Interviewer: The target is a DUF1877 family protein from an unclassified Streptomyces. Its site spans helices, strands and loops, mixing hydrophobic patches with acidic side chains.

The target sequence is MNVSLFPLPVQEVLSGFGWVVSRFQALRQDESAEVCDLGEDSGIVESFFARIEAGDVAKLAVSGGALLGDDGFGMVCSYLTVSQVREVSELLSYLDLRQVMGAAPEVLEGVIRGRIPEGYLDDLKSTLIDLWKIYETASRGDMCIVQIYEG

The starting minibinder, 70 residues long, is RRRRRYLVIDLESYILQALAFLLRLFAQILSSSSSSSSSAEDTFERLVRFARFFARSIIERVREFARARR

Backbone model:
């Protein structure tokens, strides 16, 4: 299951699932930097946050927003309110990325097949930087964050 | 820039993560249903759709592991 996140003004979120999906597809077609692609690592990211006592607000950073809709085929969409985005952005601003990545052996034990691939941790770290960046952008712009789940 | 795909998560952990996600969705659907006039049939249809999403995700992961072994 892939998870992607992007900022969107509340007025566009209120336009509904169809509009939100069309915006996502356009942003992805353009390879926009506004889309944070967690790939299949959303659960691993949640586990990092759990290890550093980041709490339930940190889990919202990845998933768990209010359900907006689904296409009945393989896409589900949720979103965080402007106030939730501010809370998550503030929490992320306090996190030390070195401390977060330091939990990698414990987080990955028992959930990965085989050994950690070369480059995986560096790419995961880059993904976390991107995640922090989109929340900062959305918070600064008083926007929602949309969460797209694809199976 | 395209994210590199590593296929790092084993199948059991993938199923557990997908199940946890599905259960969160069910909780949201059931909570919304209790606060609205939604029919039980509509609620059931949403639950079934999301269960199918879960099942397809697992099936595709199994196929990916099979391809990776070749």
């Amino acid at each position: 299951m892939n998870v992607s996140l992007f900022p969107l003004p509340v007025q566009e979120v209120l336009s509904g699932f169809g509009w939100v999906v069309s915006r996502f597809q356009a942003l992805r077609q353009d390879e926009s930097a506004e889309v944070c692609d967690l790939g299949e690592d959303s659960g691993i990211v949640e586990s990092f946050f759990a290890r550093i006592e980041a709490g339930d607000v940190a889990k919202l950073a990845v998933s768990g927003g209010a359900l907006l809709g689904d296409d009945g085929f393989g896409m589900v969409c949720s979103y965080l309110t402007v106030s939730q985005v501010r809370e998550v952005s503030e929490l992320l601003s306090y996190l030390d990325l070195r401390q977060v990545m330091g939990a990698a052996p414990e987080v990955l034990e028992g959930v990965i097949r085989g050994r950690i691939p070369e480059g995986y941790l560096d790419d995961l770290k880059s993904t976390l930087i991107d995640l922090w960046k989109i929340y900062e952008t959305a918070s600064r712009g008083d926007m929602c964050i949309v969460q797209i789940y694809e199976g | 820039r395209r994210r590199r795909r590593y296929l790092v998560i084993d199948l059991e952990s993938y199923i557990l993560q997908a199940l946890a996600f599905l259960l969160r969705l069910f909780a949201q659907i059931l909570s919304s249903s209790s606060s609205s006039s939604s029919s039980a049939e509509d609620t059931f249809e949403r639950l079934v759709r999301f269960a199918r999403f879960f099942a397809r995700s697992i099936i595709e992961r199994v196929r990916e592991f099979a391809r990776a072994r070749r």

Designer: Every structure and binding outcome here is computed, and none of these binders has been made or measured. Each candidate modifies the best design so far, the incumbent, and is compared with it.

Interviewer: Tell me if Asp10Gln compromises binding.

Designer: No, predicted binding is intact. Glutamine keeps this loop position's backbone hydrogen bond with target Val111 and adds a bond to Gly110, without a clear benefit. The incumbent stays.

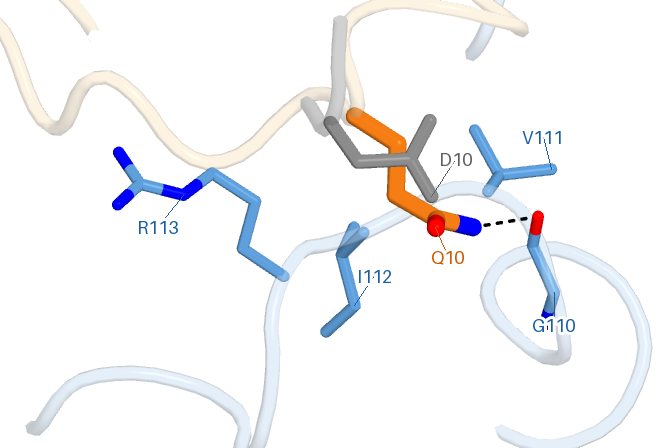
Asp10Gln beside target Gly110 to Arg113, with the old side chain gray, the new one orange and target residues blue. The close-ups each come from a single predicted structure, whose polar contacts are dashed; the text counts only contacts that most of the models share.

Interviewer: Does Val8Phe/Ile9Tyr improve or worsen binding?

Designer: It worsens predicted binding. In the binder's loop, Val8 nestles against target Ile112, Pro117 and Tyr120, and Ile9 against target Ile44. The aromatic pair may be too bulky, but the variant cannot be placed reliably.

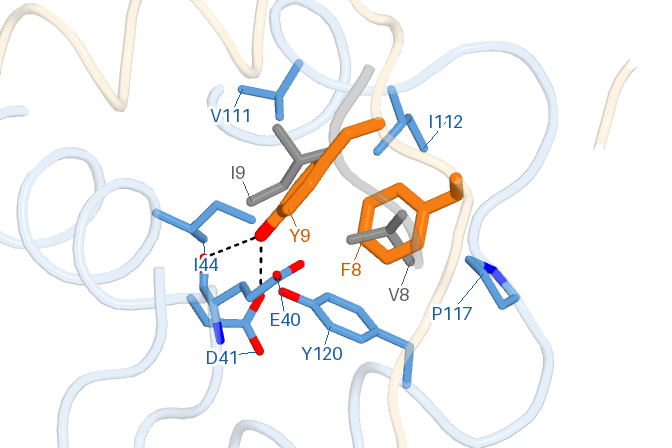
Val8Phe/Ile9Tyr with target Ile44, Ile112, Pro117 and Tyr120.

Interviewer: Where does Arg56His stand relative to the incumbent?

Designer: Level, as modelled. This second-helix position loses its hydrogen bond to the backbone of target Phe73 and only grazes Gly151, so that bond seems dispensable.

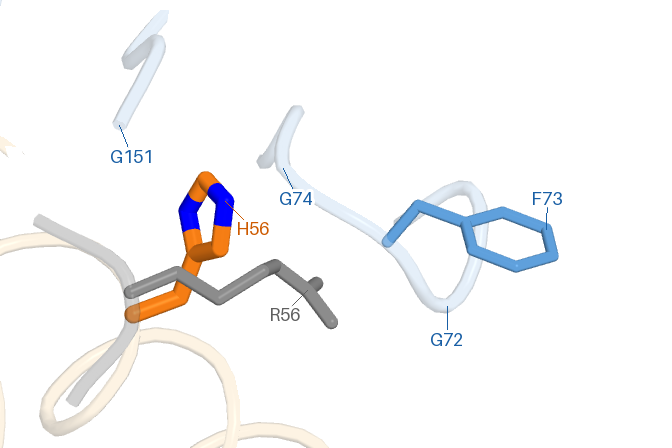
Arg56His with target Phe73 and Gly151.

Interviewer: Does Ala68Leu undermine what the incumbent does well?

Designer: No, it is predicted to keep pace. Near the end of the second helix, either side chain hardly reaches target Arg113, so the extra bulk finds little use.

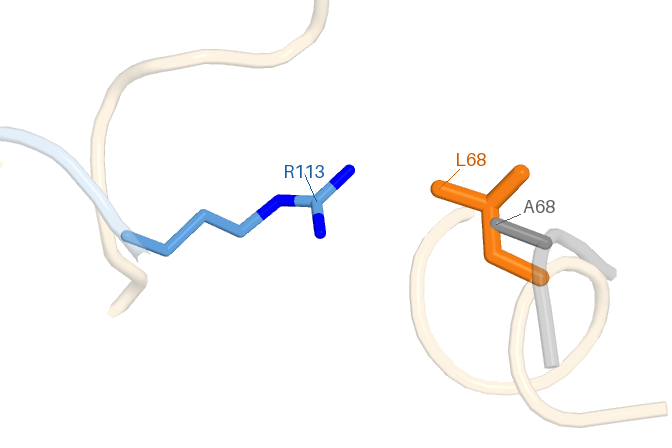
Ala68Leu with target Arg113.

Interviewer: Tell me if Leu7Val/Arg46Gln compromises binding.

Designer: No, computed binding holds. Loop position 7 loses its backbone hydrogen bond to target Arg113, while binder Arg1 gains a bond to target Ser126. Position 46, in the second helix, stays at the fringe of target Leu67 and Asp70.

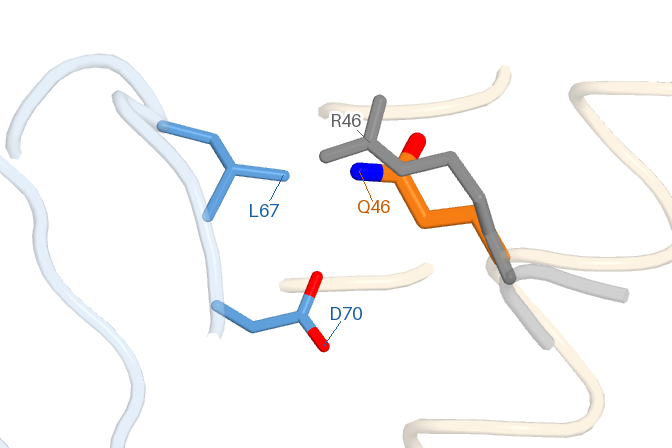
Arg46Gln with target Leu67 and Asp70.

Interviewer: Is binding better or worse with Glu64Met?

Designer: Neither; the prediction is neutral. Methionine removes a second-helix negative charge near target Glu40, but binder Arg5 loses its salt bridge to that same residue. The effects may cancel.

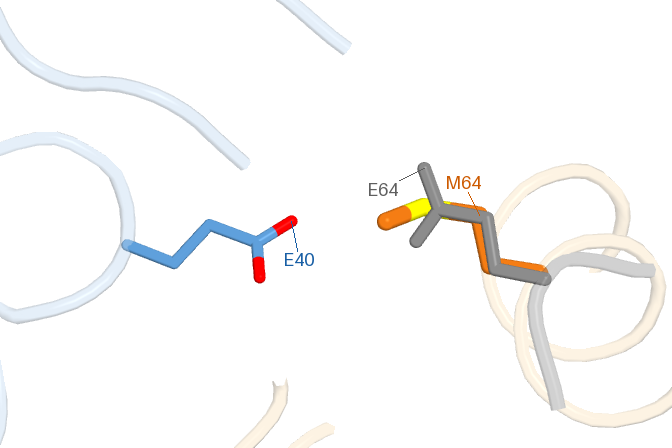
Glu64Met with target Glu40.

Interviewer: Where does Val8Tyr/Tyr14Val stand?

Designer: Behind the incumbent in predicted binding. Tyr8 keeps the backbone bond with target Arg113 but no longer rests on Tyr120. In the first helix, valine loses Tyr14's hydrogen bond to the backbone of target Met1. Binder Tyr6 also loses packing, and either substitution could be responsible.

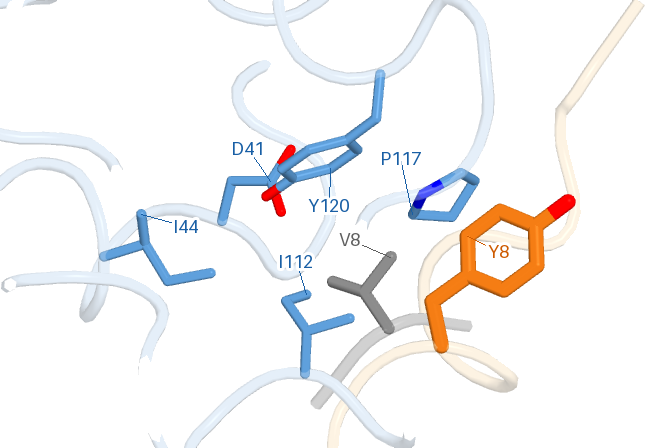
Val8Tyr with target Ile112, Pro117 and Tyr120.

Interviewer: Does Val8Ile undermine the incumbent?

Designer: No, it is expected to keep pace. Isoleucine, branched and hydrophobic like valine, retains the contacts with target Ile112, Pro117 and Tyr120. Binder Ser13 loses its bond to target Gly110 at no apparent cost.

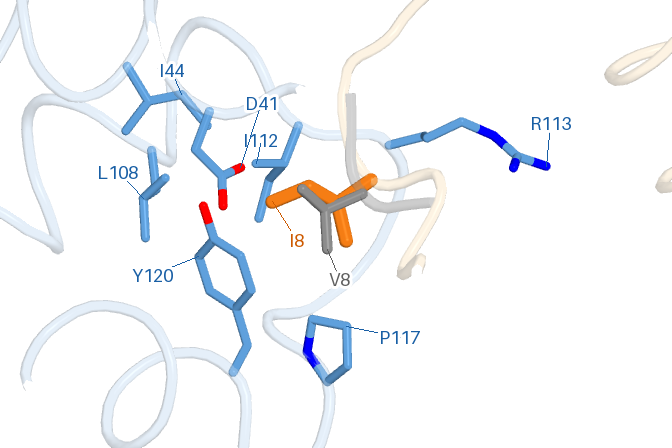
Val8Ile with target Ile112, Pro117 and Tyr120.

Interviewer: Tell me whether Asp10Asn/Arg46Trp compromises binding.

Designer: No, modelled binding is about the same. Asparagine adds hydrogen bonds to the backbone of target Gly110 and Val111, and tryptophan settles against target Leu67. The contacts don't explain why this brings no gain.

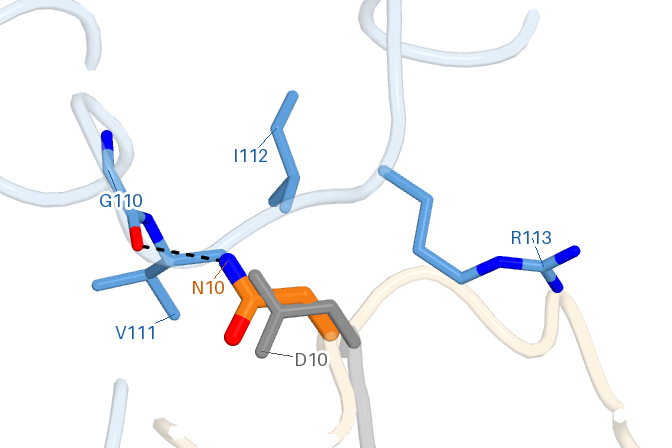
Asp10Asn with target Gly110 to Arg113.

Interviewer: Does Leu7Met improve or worsen binding?

Designer: Neither, by prediction. The backbone bond to target Arg113 goes, as do bonds from binder Ser13 and Arg56, suggesting none is essential. The starting design remains the incumbent.

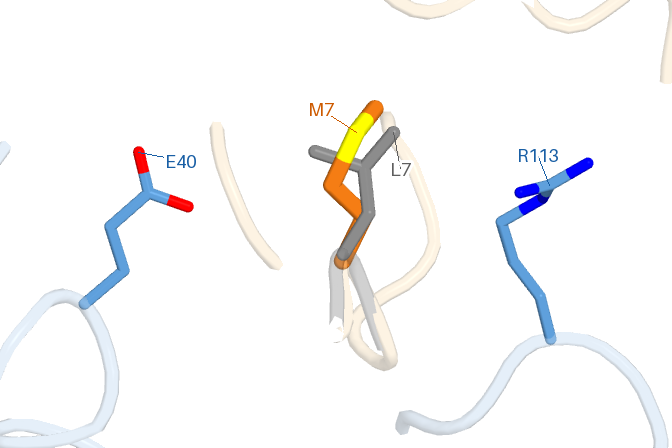
Leu7Met with target Glu40 and Arg113.

Interviewer: Where does Tyr6Trp stand against it?

Designer: Ahead in predicted binding, so Trp6 is carried forward. Both rings lie against target Pro117, Gly119, Tyr120 and Asp123, and hydrogen-bond to Asp123. Tryptophan gives up the bond to the backbone of target Gly119, but its broader ring may cover this patch better. Nearby, binder Arg3 gains contacts with target Asp37 and Asp123.

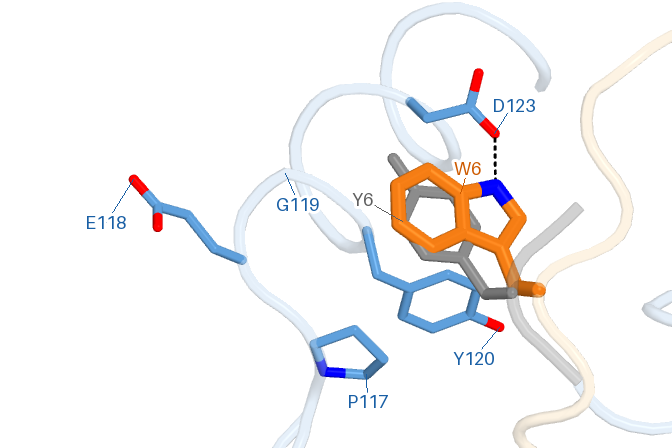
Tyr6Trp with target Pro117, Gly119, Tyr120 and Asp123.

Interviewer: Does Trp6His/Phe50Met undermine what the new incumbent does well?

Designer: Yes, it is predicted to. The smaller histidine loses tryptophan's packing and hydrogen bond, merely brushing target Pro117. In the second helix, methionine keeps contact with target Asp70 and Val76 and adds Leu67. The binder shifts, and its Arg3 lets go of target Asp37. I suspect the smaller ring, though the substitutions aren't separated.

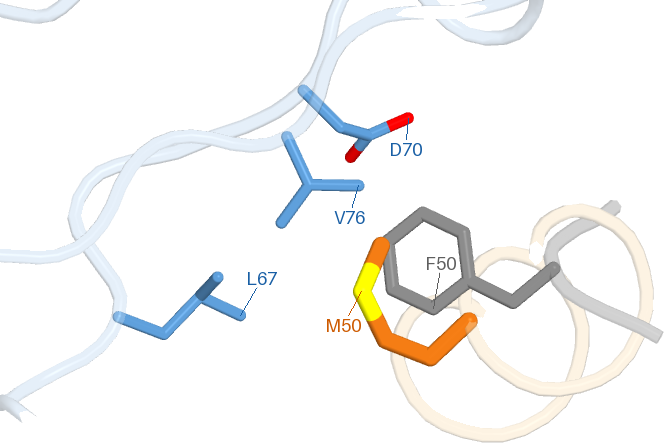
Phe50Met with target Leu67, Asp70 and Val76.

Interviewer: Tell me if Phe21Gln/Glu60Arg compromises binding.

Designer: It doesn't; it strengthens predicted binding, and both substitutions are kept. In the first helix, Phe21 rests on target Met1 and Tyr149, whereas glutamine still meets Met1 and hydrogen-bonds to target Ser42, Glu46 and Ser63. In the second, Glu60 has no steady partner, whereas arginine forms a salt bridge with target Glu40 and a bond to the backbone of Gly151. Both plausibly suit their polar surroundings, so neither gets sole credit.

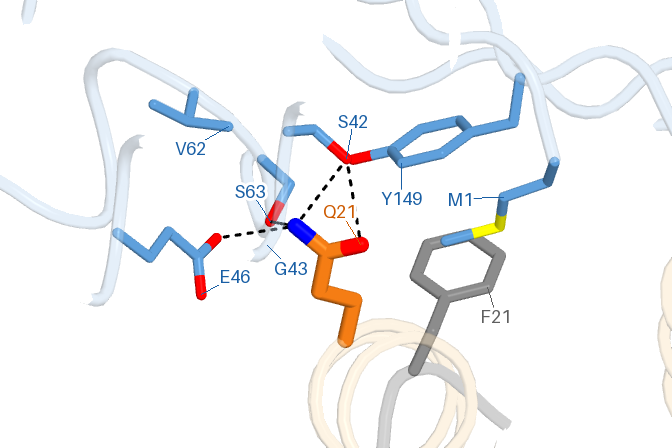
Phe21Gln with target Met1, Ser42, Glu46, Ser63 and Tyr149.

Interviewer: Does Trp6Tyr/Leu25Phe improve or worsen binding?

Designer: Neither; it is computed to be neutral, and the incumbent stays. First-helix Leu25 touches target Tyr149, while phenylalanine also reaches Leu67 and Val76. Tyrosine regains its bond to target Gly119, but binder Arg3 loses one to target Asp37. Better packing at 25 may offset giving up tryptophan.

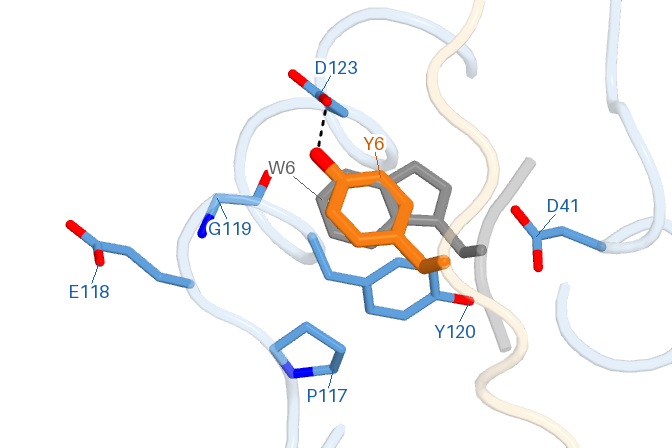
Trp6Tyr with target Pro117, Gly119, Tyr120 and Asp123.

Interviewer: Where does Gln17His/Gln28Leu stand?

Designer: Far behind the incumbent, as predicted. Both sit in the first helix. Histidine stays against target Gly43 and adds a bond to Ser42. Leucine cannot make Gln28's side-chain hydrogen bonds to the backbone of target Gly65 and Leu67, and it scarcely meets that stretch. That loss seems the likelier cause, though histidine may contribute.

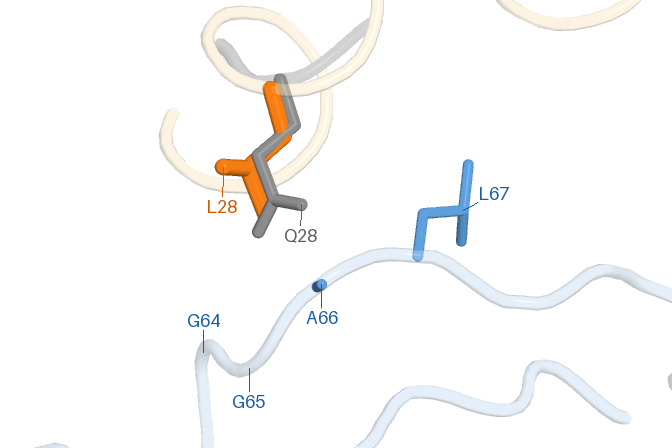
Gln28Leu with target Gly64 to Leu67.

Interviewer: Does Tyr14Ile/Leu25Val undermine the incumbent?

Designer: Yes, predicted binding falls sharply. Tyr14 hydrogen-bonds to target Glu40 and the backbone of Met1, while isoleucine makes no lasting contact. Valine at 25 trades target Tyr149 for Leu67. Both replacements may lack the reach this surface needs.

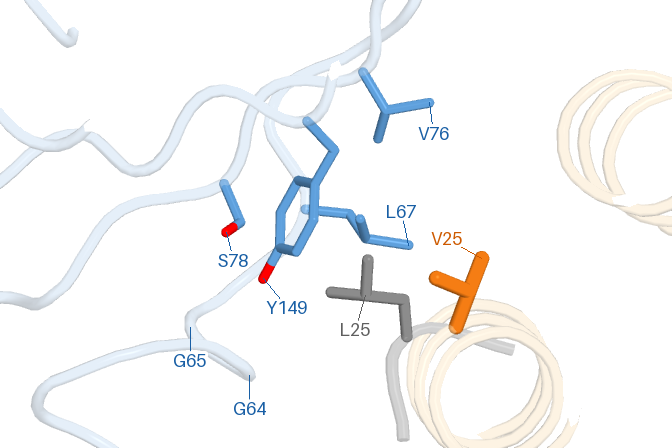
Leu25Val with target Leu67, Val76 and Tyr149.

Interviewer: Tell me if Asp10Ser/Leu25Phe compromises binding.

Designer: It doesn't; modelled binding strengthens, and both are kept. Serine retains the backbone pairing with target Val111 and adds another bond there, while binder Ser13 gains bonds to the backbone of target Gly110 and Val111. Phenylalanine again extends from target Tyr149 to Leu67 and Val76. A better-anchored loop and fuller hydrophobic packing may both help.

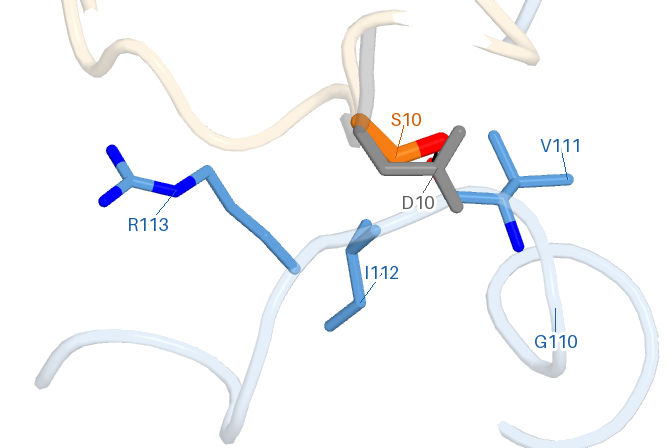
Asp10Ser with target Gly110 to Arg113.

Interviewer: Which design is best overall?

Designer: The one carrying Tyr6Trp/Asp10Ser/Phe21Gln/Leu25Phe/Glu60Arg. It is predicted to bind far better than the start, with a confidently modelled interface.

Its sequence is RRRRRWLVISLESYILQALAQLLRFFAQILSSSSSSSSSAEDTFERLVRFARFFARSIIRRVREFARARR

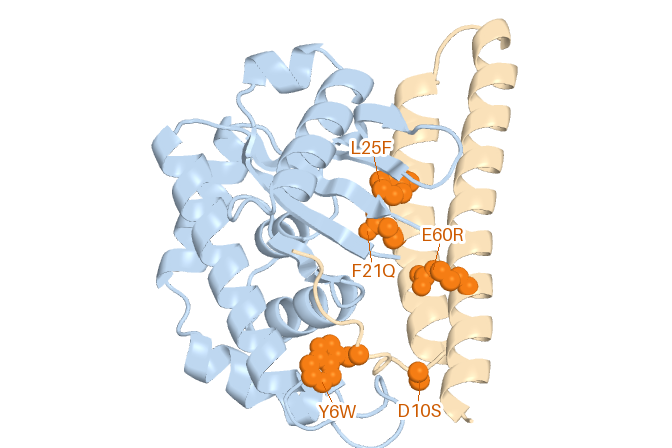
The final complex, with the target pale blue, the binder pale orange and side chains that differ from the start as orange spheres.

Interviewer: What does this target want from a binder?

Designer: In the binder's loop, the predictions favor tryptophan at 6 and a compact branched residue at 8, both against target Pro117 and Tyr120. Binder Ser10 and Ser13 hold the target backbone around Val111.

In the first helix, they favor hydrogen bonding from Tyr14, Gln21 and Gln28, with Phe25 joining second-helix Phe50 and Phe53 over the patch formed by target Leu67, Val76 and Tyr149. Binder arginines at 3, 24, 49 and 60 meet target Asp41, Glu46, Asp70 and Glu40, respectively. Positions 7, 46, 56, 64 and 68 tolerate the substitutions tried.

The predictions argue against aromatic bulk at 8 and 9, a small ring at 6, and aliphatic replacements for Tyr14 or Gln28, although each of those warnings is inferred from paired substitutions.